Engineer: The target is a DUF1844 domain-containing protein from Candidatus Bathyarchaeota archaeon: MSDPSGQPVELLQLDIEEILQFFISVTSTKSVLYLGANLTADQEPNKDLEKARISIDTTRMLVETLKPLISKEEAKQLNEVVSNLQLAYVKEAD

The starting antibody Fv, numbered sequentially along each chain, is: VH: QVQLQQWGAGLLKPSETLSLTCGVYGESFRGSRWSWVRQPPGKRLEWIGEIYHNGRTNYHPSLKSRVTISLDMSKNQFSLNLTSVTAADTAVYFCARLAVRNFFTLDPWGQGTLVTVSS VL: DIQMTQSPSFVSASVGDRVTITCRASQGINIFLAWYQQKPGKAPKLVIYATAMLHSGVPSRFSGSGSGTEFTLTISSLQPEDFATYYCQHYNGYPSFGQGTKLEIK

A model of the two together, with the target as the first chain:
């Protein structure tokens, strides 16, 4: 075998709170990209409002699931992330 | 915003115990991992270990026998003890939050404490 | 363990220059690479996470790219405040850092 790592995906070793936080990060990042943001100078825009809506809605559901498991301050910050994504969606859809 | 501020003695003799404390402001411990990292003069950053809100710890294998990280929930503080110090333990020590949301990165950091172990 | 090697170790550059710093992993790390900026006497600051994601408040002249084993940080037009040491970091159970790249004014 040329790859001795064979390690299982690190995500399966996380507690559920950490898995939820990771997925929130993934879906919120995809939301920004689907709203047309460029993260690097050489990246082409990938605007797709249907996928933006899906990823934003998914982010909201993940945040709602995570909130009882985290501090009130972190919950407030995540609610603001979702609200900002929703506002950005409305601006791009109009 | 989460802020970290750290304190502790910065000058030690060989064989003493390094003891540092990090205060966490604007957030409780739940939902994050709380870390200590050090940087010897002119060298790379070296992760020491971490503690969860439930008291679970993980330590770098090279330091595990000498390191204790602990949590004081009532004061919203976590601390580092490193026993039997030598000159090789001279470094700037930082506390930091491991942010899973930023894909397992350290953010924010404390201001740093230079710890010098005399020869 | 995964070894992170940064190149170059040292960059001498002028304000306005475009600078690229490279981080190479000894085995694949997918997109889980971050970049930190550290000035003398200060804590590191997160610049980029997940290879290409700008951390909040980081100027758009910073960009990142790569995947697998080779990653770059690019500063498109250097400013005086960008002269610092830059570290890459990966995660495989705990944070592990490259040896750093010092960016100095020419």
């Amino acid at each position: 075998m040329s790859d001795p790592s064979g390690q299982p995906v690190e995500l399966l070793q996380l507690d559920i709170e950490e898995i939820l936080q990771f997925f929130i990060s993934v879906t919120s990042t995809k939301s920004v990209l689907y709203l047309g943001a460029n993260l690097t100078a050489d990246q082409e825009p990938n605007k797709d409002l249907e996928k933006a809506r899906i990823s934003i809605d998914t982010t909201r559901m993940l945040v709602e699931t995570l909130k009882p498991l985290i501090s009130k301050e972190e919950a407030k910050q995540l609610n603001e992330v979702v609200s900002n994504l929703q506002l950005a969606y409305v601006k791009e859809a109009d | 915003q989460v802020q970290l501020q750290q304190w502790g003695a910065g000058l030690l003799k060989p064989s003493e115990t390094l003891s540092l404390t990090c205060g966490v402001y604007g957030e409780s411990f739940r939902g994050s991992r709380w870390s200590w990292v050090r940087q010897p003069p002119g060298k790379r950053l070296e992760w020491i270990g971490e503690i969860y809100h439930n008291g679970r710890t993980n330590y770098h294998p090279s330091l595990k026998s000498r390191v204790t990280i602990s949590l004081d929930m009532s004061k919203n503080q976590f601390s580092l003890n490193l026993t039997s110090v030598t000159a090789a333990d001279t470094a700037v020590y930082f506390c930091a939050r491991l942010a899973v949301r930023n894909f397992f990165t350290l953010d924010p950091w404390g201001q740093g404490t230079l710890v010098t172990v005399s020869s | 363990d995964i070894q992170m090697t940064q190149s170059p170790s040292f960059v001498s550059a002028s304000v306005g220059d475009r600078v690229t710093i490279t981080c190479r992993a000894s085995q694949g790390i997918n997109i889980f690479l971050a970049w930190y900026q550290q000035k003398p006497g200060k804590a590191p600051k997160l610049v980029i996470y997940a290879t290409a994601m700008l951390h909040s408040g980081v100027p758009s002249r910073f960009s990142g790219s790569g995947s697998g084993t080779e990653f770059t940080l690019t500063i498109s037009s250097l400013q005086p405040e960008d002269f610092a040491t830059y570290y890459c970091q990966h995660y495989n159970g705990y944070p592990s850092f490259g040896q750093g790249t010092k960016l100095e004014i020419k």

Analyst: Every structure and outcome here comes from computational prediction, with nothing measured in a lab.

Engineer: Which way does predicted binding move with heavy-chain V100Y + light-chain F32V?

Analyst: Downward, so the baseline stays. Heavy-chain Val100, in CDR-H3, packs against target Glu18, Gln21 and Phe22, while light-chain Phe32 has no steady contact. Tyrosine may crowd valine's spot, but the variant has no reliable pose to confirm that.

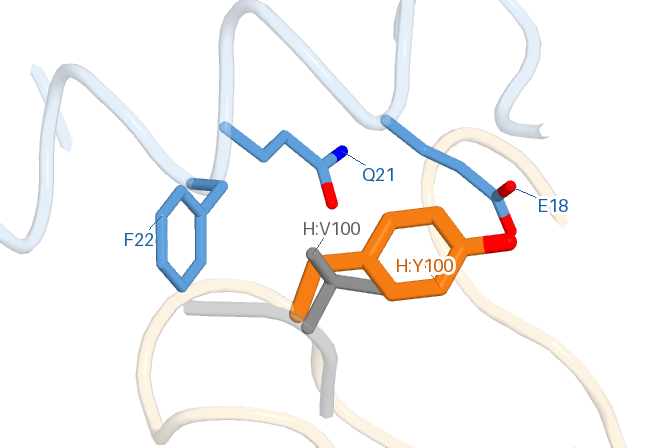
Heavy-chain V100Y is overlaid on the earlier pose by target Glu18, Gln21 and Phe22, with the old side chain gray, the new orange and the target blue. Each close-up shows one of several predicted models, with close polar atoms joined by dashes; the description keeps to bonds found in a majority of the models.

Engineer: If I drop heavy-chain F103L, do I miss a better binder?

Analyst: No, it is predicted to bind about the same, and isn't kept. Leucine retains phenylalanine's packing on target Phe22 and Ser25 but loses Val26. Gains elsewhere, including a salt bridge from heavy-chain Arg97 to target Glu74, may compensate.

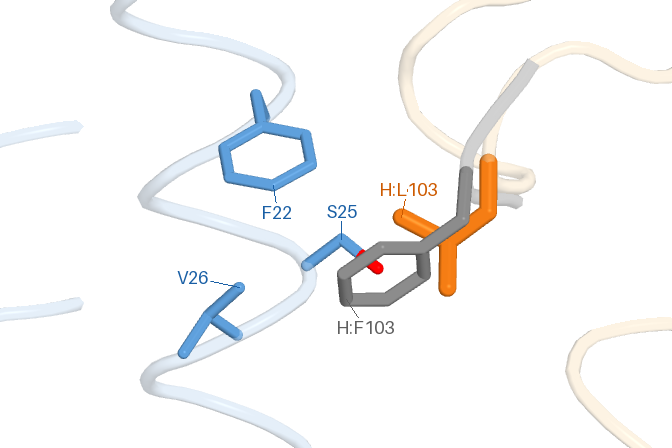
Heavy-chain F103L is shown with target Phe22, Ser25 and Val26.

Engineer: Is heavy-chain R101L going to bind worse?

Analyst: No, better in the prediction, and it becomes the baseline. Both side chains pack on target Gln21 and Leu78, but leucine adds Ile24, suggesting this patch prefers a nonpolar partner. Heavy-chain Arg56 also gains a salt bridge to target Asp15.

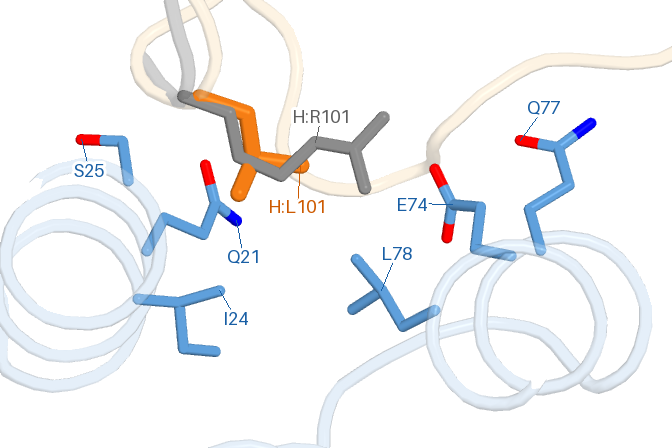
Heavy-chain R101L is shown with target Gln21, Ile24, Ser25, Glu74, Gln77 and Leu78.

Engineer: Would light-chain N92I hurt the grip?

Analyst: Yes, predicted binding weakens sharply, so it is discarded. Asn92, in CDR-L3, has no steady target contact, and the variant cannot be placed confidently. The contacts don't explain the loss.

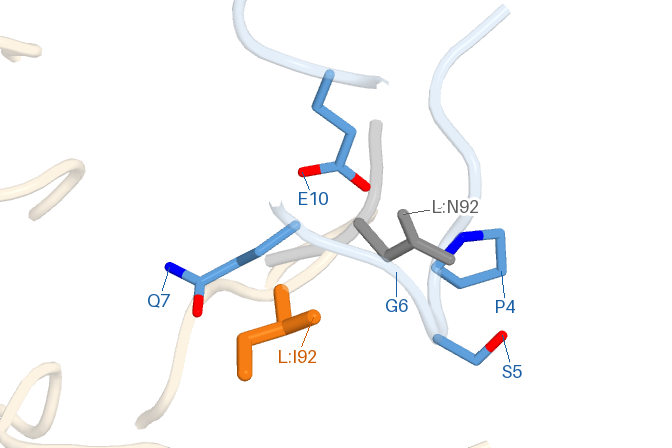
Light-chain N92I is shown with target Pro4, Ser5, Gly6, Gln7 and Glu10.

Engineer: What direction does binding take with light-chain F32W + A50K + A52D?

Analyst: Steeply downward in the prediction, leaving the baseline unchanged. Light-chain Phe32 now packs on target Phe22, Ala52 lies against target Leu39, and Ala50 has no steady partner. Extra bulk or charge beside nonpolar residues could be costly, but no dependable pose emerges.

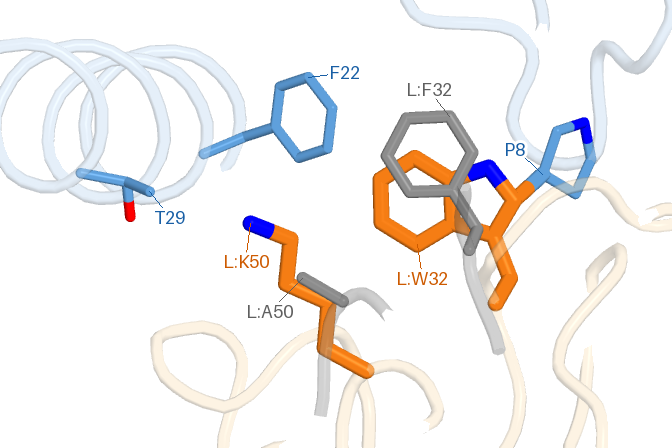
Light-chain F32W + A50K is shown with target Pro8, Phe22 and Thr29.

Engineer: I'm tempted to drop heavy-chain E27Q + N102L. Would I lose a better binder?

Analyst: Yes, predicted binding improves, so both join the baseline. Heavy-chain Glu27 only grazes target Glu73, whereas Gln27 packs against target Glu74 and hydrogen-bonds to it. Removing a negative charge beside these acids plausibly helps. Heavy-chain Leu102 brushes target Ser25, where asparagine had no steady contact, and may contribute too.

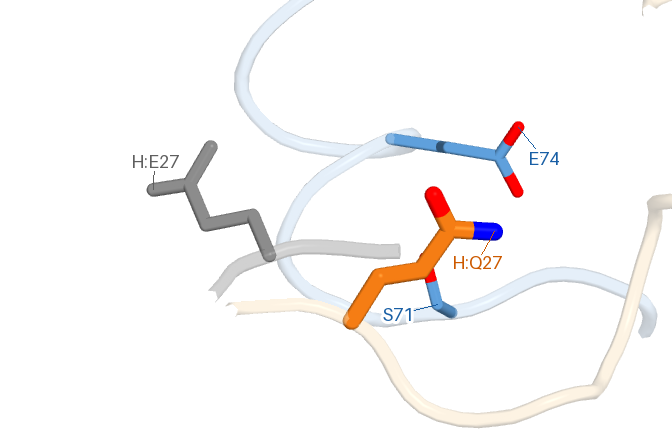
Heavy-chain E27Q is shown with target Ser71 and Glu74, the old binder overlaid on the new pose.

Engineer: Will heavy-chain F103Y + light-chain F32L bind worse?

Analyst: No, it is expected to bind better, and both carry forward. Heavy-chain Tyr103 still packs on target Phe22 and Ser25, though not Val26 here, and adds hydrogen bonds to Thr29 and the Ser25 backbone. Light-chain Leu32 gives up phenylalanine's packing on target Val9 and only skims Phe22. The new hydrogen bonds are a likely explanation, though neither edit is isolated.

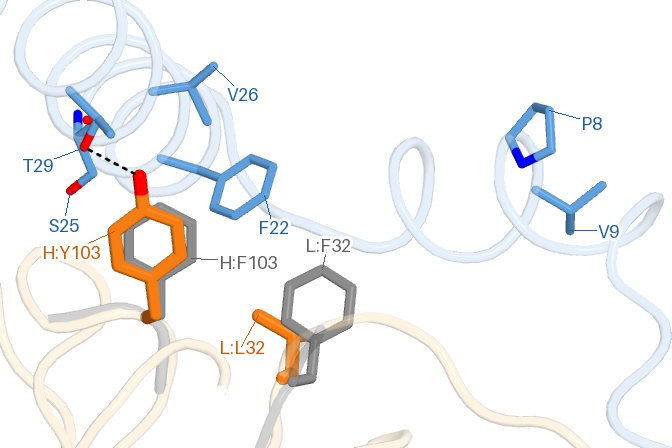
Heavy-chain F103Y + light-chain F32L is shown with target Pro8, Val9, Phe22, Ser25, Val26 and Thr29.

Engineer: Would heavy-chain L101R + light-chain N92S loosen the hold?

Analyst: Yes, predicted binding weakens, and neither stays. Heavy-chain Arg101 keeps the backbone hydrogen bond to target Ser25 but loses Ile24, consistent with the earlier preference for leucine. Light-chain Ser92, unlike asparagine, packs on target Gly6 and hydrogen-bonds to the Gln7 backbone, yet the pair still falls short.

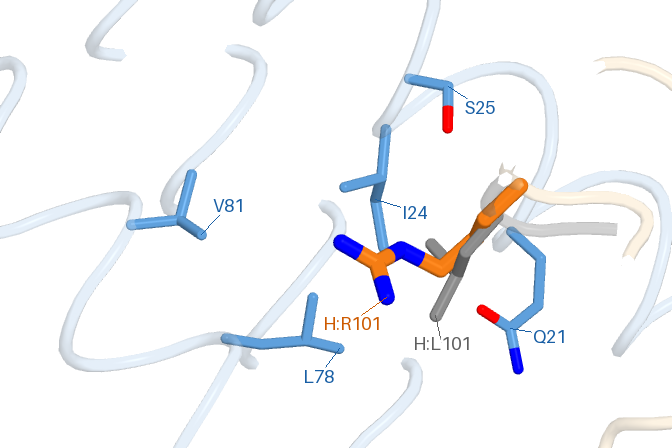
Heavy-chain L101R is shown with target Gln21, Ile24, Ser25, Leu78 and Val81.

Engineer: Which way does binding go with heavy-chain R56K + light-chain M53I + Y94H?

Analyst: Upward in the prediction, making this the baseline. Light-chain Ile53, in CDR-L2, packs on target Leu39 as methionine did. Heavy-chain Lys56 loses arginine's faint touch on target Gln13, and light-chain position 94 has no steady contact either way. The more rigid isoleucine may suit Leu39, but the contacts don't account for the gain.

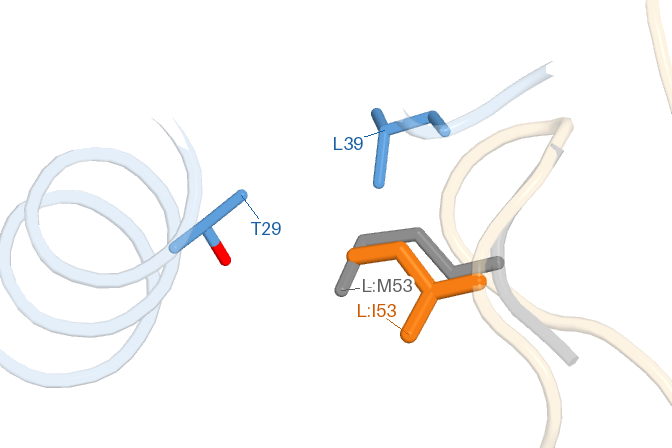
Light-chain M53I is shown with target Thr29 and Leu39.

Engineer: Would dropping heavy-chain R30Y + F104W cost me a better binder?

Analyst: No, drop it, as predicted binding declines greatly. Heavy-chain Tyr30 keeps arginine's packing on target Leu69 and Ile70 but loses hydrogen bonds to the Leu69 and Ser71 backbones. Heavy-chain Trp104 meets the same target residues as phenylalanine: Val9, Leu14 and Phe22. The lost bonds or the larger ring could be responsible.

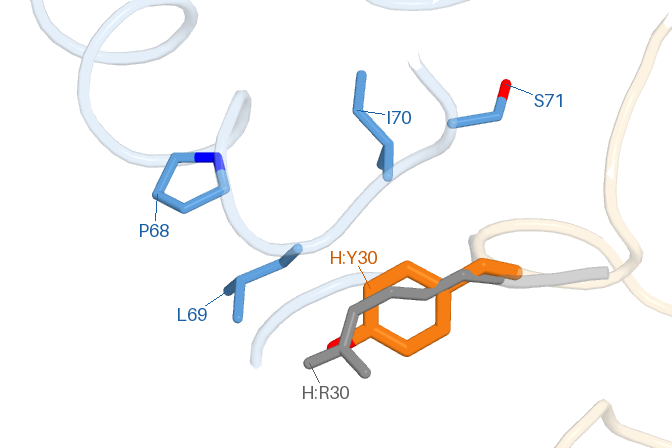
Heavy-chain R30Y is shown with target Pro68, Leu69, Ile70 and Ser71.

Engineer: Is heavy-chain S32N going to bind worse?

Analyst: No, about equally in the prediction, so serine stays. Both small polar side chains hydrogen-bond to target Glu74, which may make them interchangeable. Light-chain Asn92 gains a hydrogen bond to target Gln7 without evident benefit.

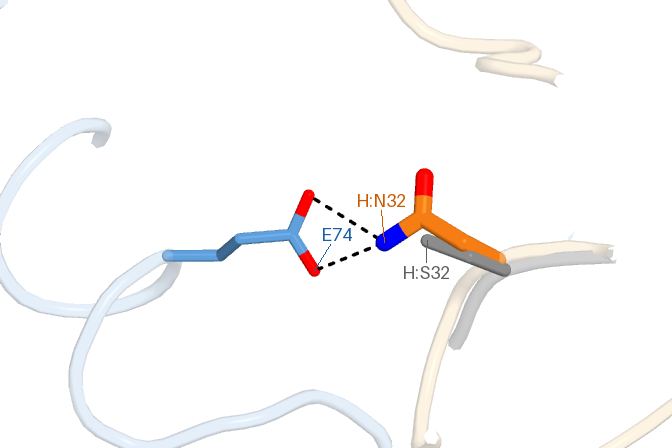
Heavy-chain S32N is shown with target Glu74.

Engineer: Would heavy-chain S32T + R33F + F104Y hurt the grip?

Analyst: Yes, predicted binding is much weaker, and the baseline stands. The antibody adopts a different pose. Heavy-chain Thr32 loses the hydrogen bond to target Glu74, and Phe33 trades arginine's salt bridge with target Glu18 for packing on Thr40. Heavy-chain Tyr104 leaves the nonpolar patch for target Thr29 and Leu39. Any of the three could drive the rearrangement.

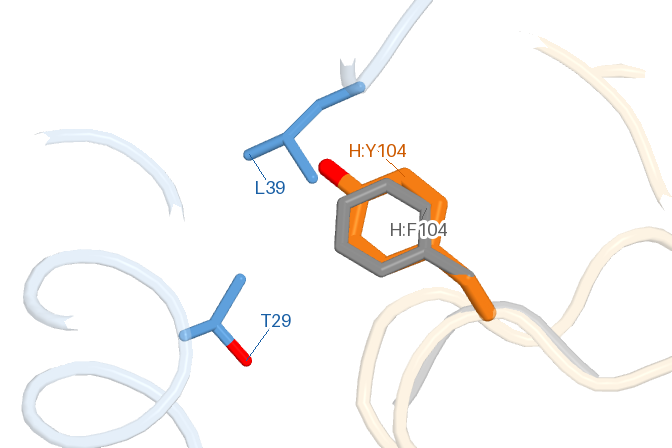
Heavy-chain F104Y is shown with target Thr29 and Leu39, the old binder overlaid on the new pose.

Engineer: How does binding change with heavy-chain S28T + Y103N?

Analyst: It is predicted to deteriorate badly, so neither is kept. Heavy-chain Ser28 only grazes target Ser71 and Glu73. Heavy-chain Tyr103 covers target Phe22, Ser25 and Val26 in the baseline while making its hydrogen bonds. Asparagine is probably too short and polar to replace it, though the variant's pose is uncertain.

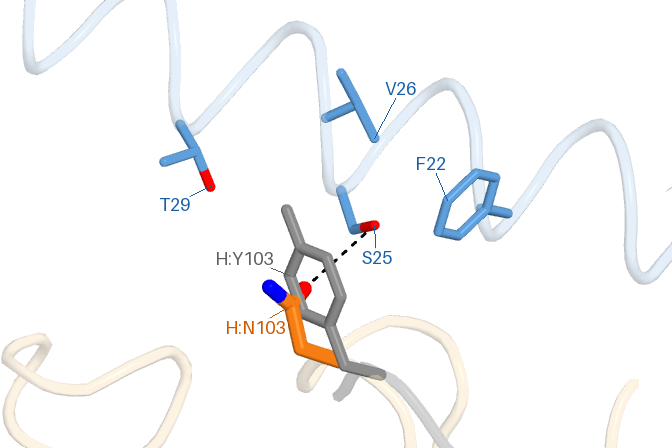
Heavy-chain Y103N is shown with target Phe22, Ser25, Val26 and Thr29.

Engineer: If I set aside heavy-chain Y103F + light-chain I53M, do I miss a better binder?

Analyst: No, leave it out, because predicted binding declines. Heavy-chain Phe103 preserves the packing but lacks the hydrogen bonds to target Ser25 and Thr29, which supports a role for tyrosine's hydroxyl. Light-chain Met53 keeps target Leu39 and adds Thr29. Heavy-chain Gln27 also loses its bond to target Glu74, so the cause may be shared.

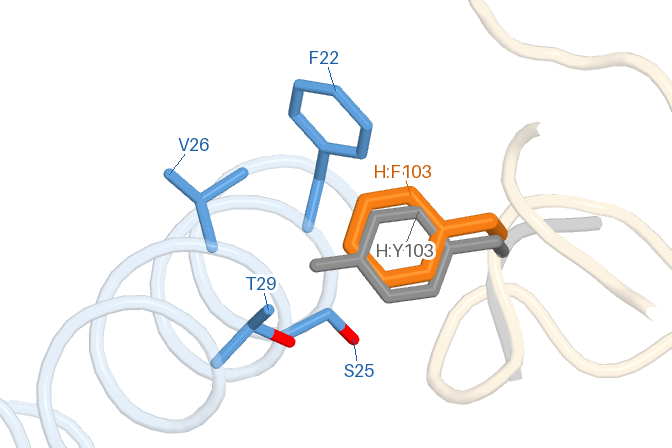
Heavy-chain Y103F is shown with target Phe22, Ser25, Val26 and Thr29.

Engineer: Will heavy-chain Y52L + light-chain I53V bind worse?

Analyst: Yes, far worse in the prediction, so the baseline holds. Heavy-chain position 52 just brushes target Glu18 either way, while light-chain Val53, a carbon shorter, loses target Leu39. The pose shifts, costing heavy-chain Arg30 its contacts with target Ile70 and Ser71, and heavy-chain Ser32 its bond to target Glu74. Either smaller side chain might unsettle the fit.

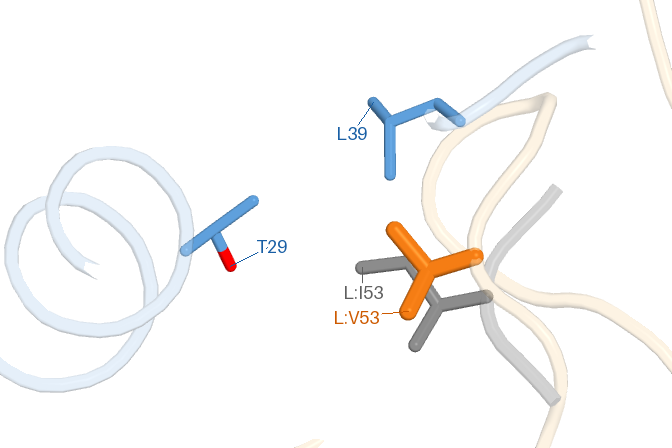
Light-chain I53V is shown with target Thr29 and Leu39.

Engineer: Would heavy-chain R33K + light-chain I53A weaken the hold?

Analyst: Yes, predicted binding falls steeply, and both are set aside. Heavy-chain Lys33 keeps the salt bridge to target Glu18, but light-chain Ala53 scarcely reaches target Leu39. Heavy-chain Leu101 also loses its backbone bond to target Ser25. As with valine, position 53 may be too small, though lysine could also be a poor substitute for arginine.

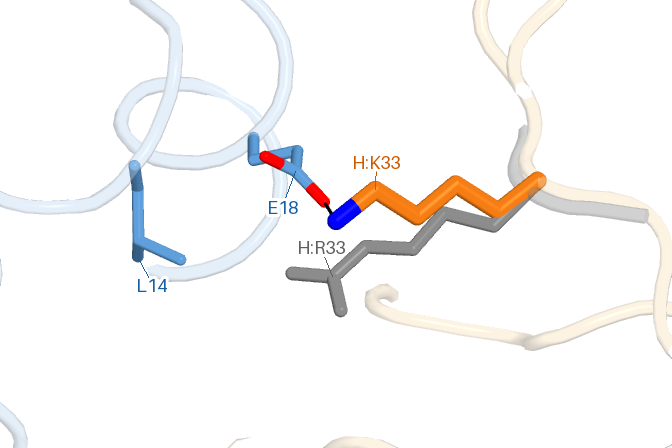
Heavy-chain R33K is shown with target Leu14 and Glu18.

Engineer: Which direction does light-chain G28L take binding?

Analyst: There is no clear predicted change, so glycine stays. It grazes target Ser5 and Gly6, and leucine adds only a faint touch on Gln7. This loop seems to offer a nonpolar side chain little to pack against.

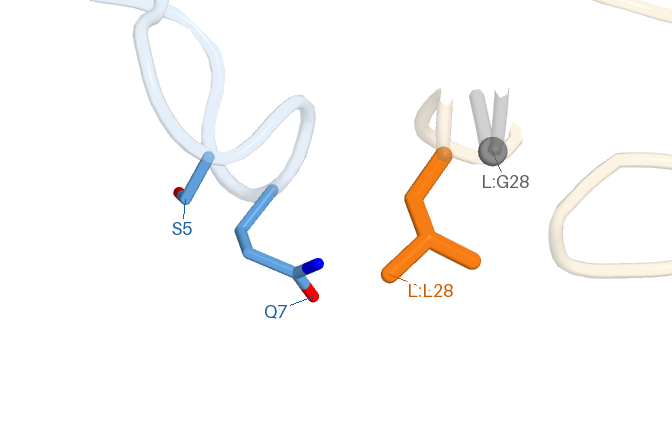
Light-chain G28L is shown with target Ser5 and Gln7.

Engineer: Would discarding heavy-chain R33H + light-chain N30L mean missing a better binder?

Analyst: No, predicted binding drops heavily. Heavy-chain His33, shorter and mostly neutral, loses the salt bridge to target Glu18. Light-chain Leu30 loses asparagine's hydrogen bond to the target Gln7 backbone and lands on target Val32, Leu35 and Ala37 in a different pose. Both lost polar contacts may help orient the antibody.

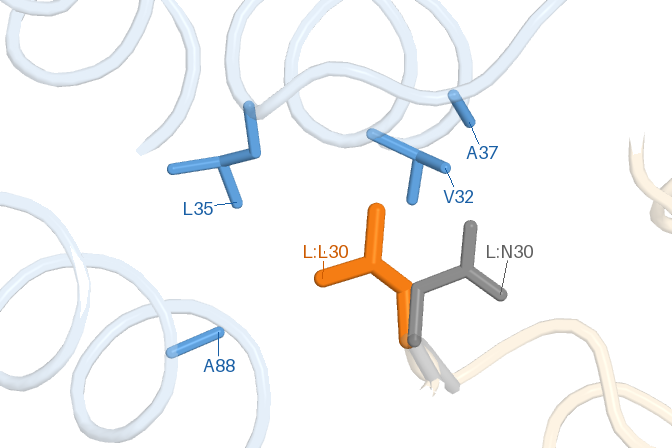
Light-chain N30L is shown with target Val32, Leu35, Ala37 and Ala88, the old binder overlaid on the new pose.

Engineer: Which design comes out best?

Analyst: The one carrying heavy-chain E27Q + R56K + R101L + N102L + F103Y and light-chain F32L + M53I + Y94H. It has a confident modelled interface and is predicted to bind far better than the start: VH: QVQLQQWGAGLLKPSETLSLTCGVYGQSFRGSRWSWVRQPPGKRLEWIGEIYHNGKTNYHPSLKSRVTISLDMSKNQFSLNLTSVTAADTAVYFCARLAVLLYFTLDPWGQGTLVTVSS VL: DIQMTQSPSFVSASVGDRVTITCRASQGINILLAWYQQKPGKAPKLVIYATAILHSGVPSRFSGSGSGTEFTLTISSLQPEDFATYYCQHYNGHPSFGQGTKLEIK

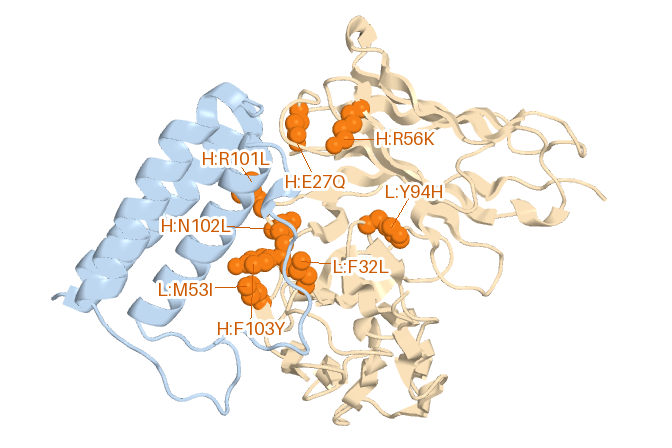
The final complex shows the target in pale blue, the binder in pale orange and side chains that differ from the start as orange spheres.

Engineer: What does this target want from a binder?

Analyst: The predictions favor a largely nonpolar CDR-H3 against the target helix around Phe22. That means compact heavy-chain Val100, Leu101 reaching target Ile24 and Leu78, Phe104 on target Val9, Leu14 and Phe22, and Tyr103 combining packing with hydrogen bonds to target Ser25 and Thr29.

Around that core, they favor heavy-chain Arg33 pairing with target Glu18, Arg30 bonding to the target backbone at Leu69 and Ser71, and neutral hydrogen-bond donors at heavy-chain 27 and 32 for target Glu74. Light-chain Asn30 holds target Gln7, while light-chain Ala52 and Ile53 cover target Leu39.

They disfavor arginine at heavy-chain 101 and isoleucine at light-chain 92. On the weaker evidence of combined edits, they also disfavor an acid near target Glu74, larger side chains at heavy-chain 100 or 104, replacing heavy-chain Arg30 or Arg33, and shrinking light-chain Ile53.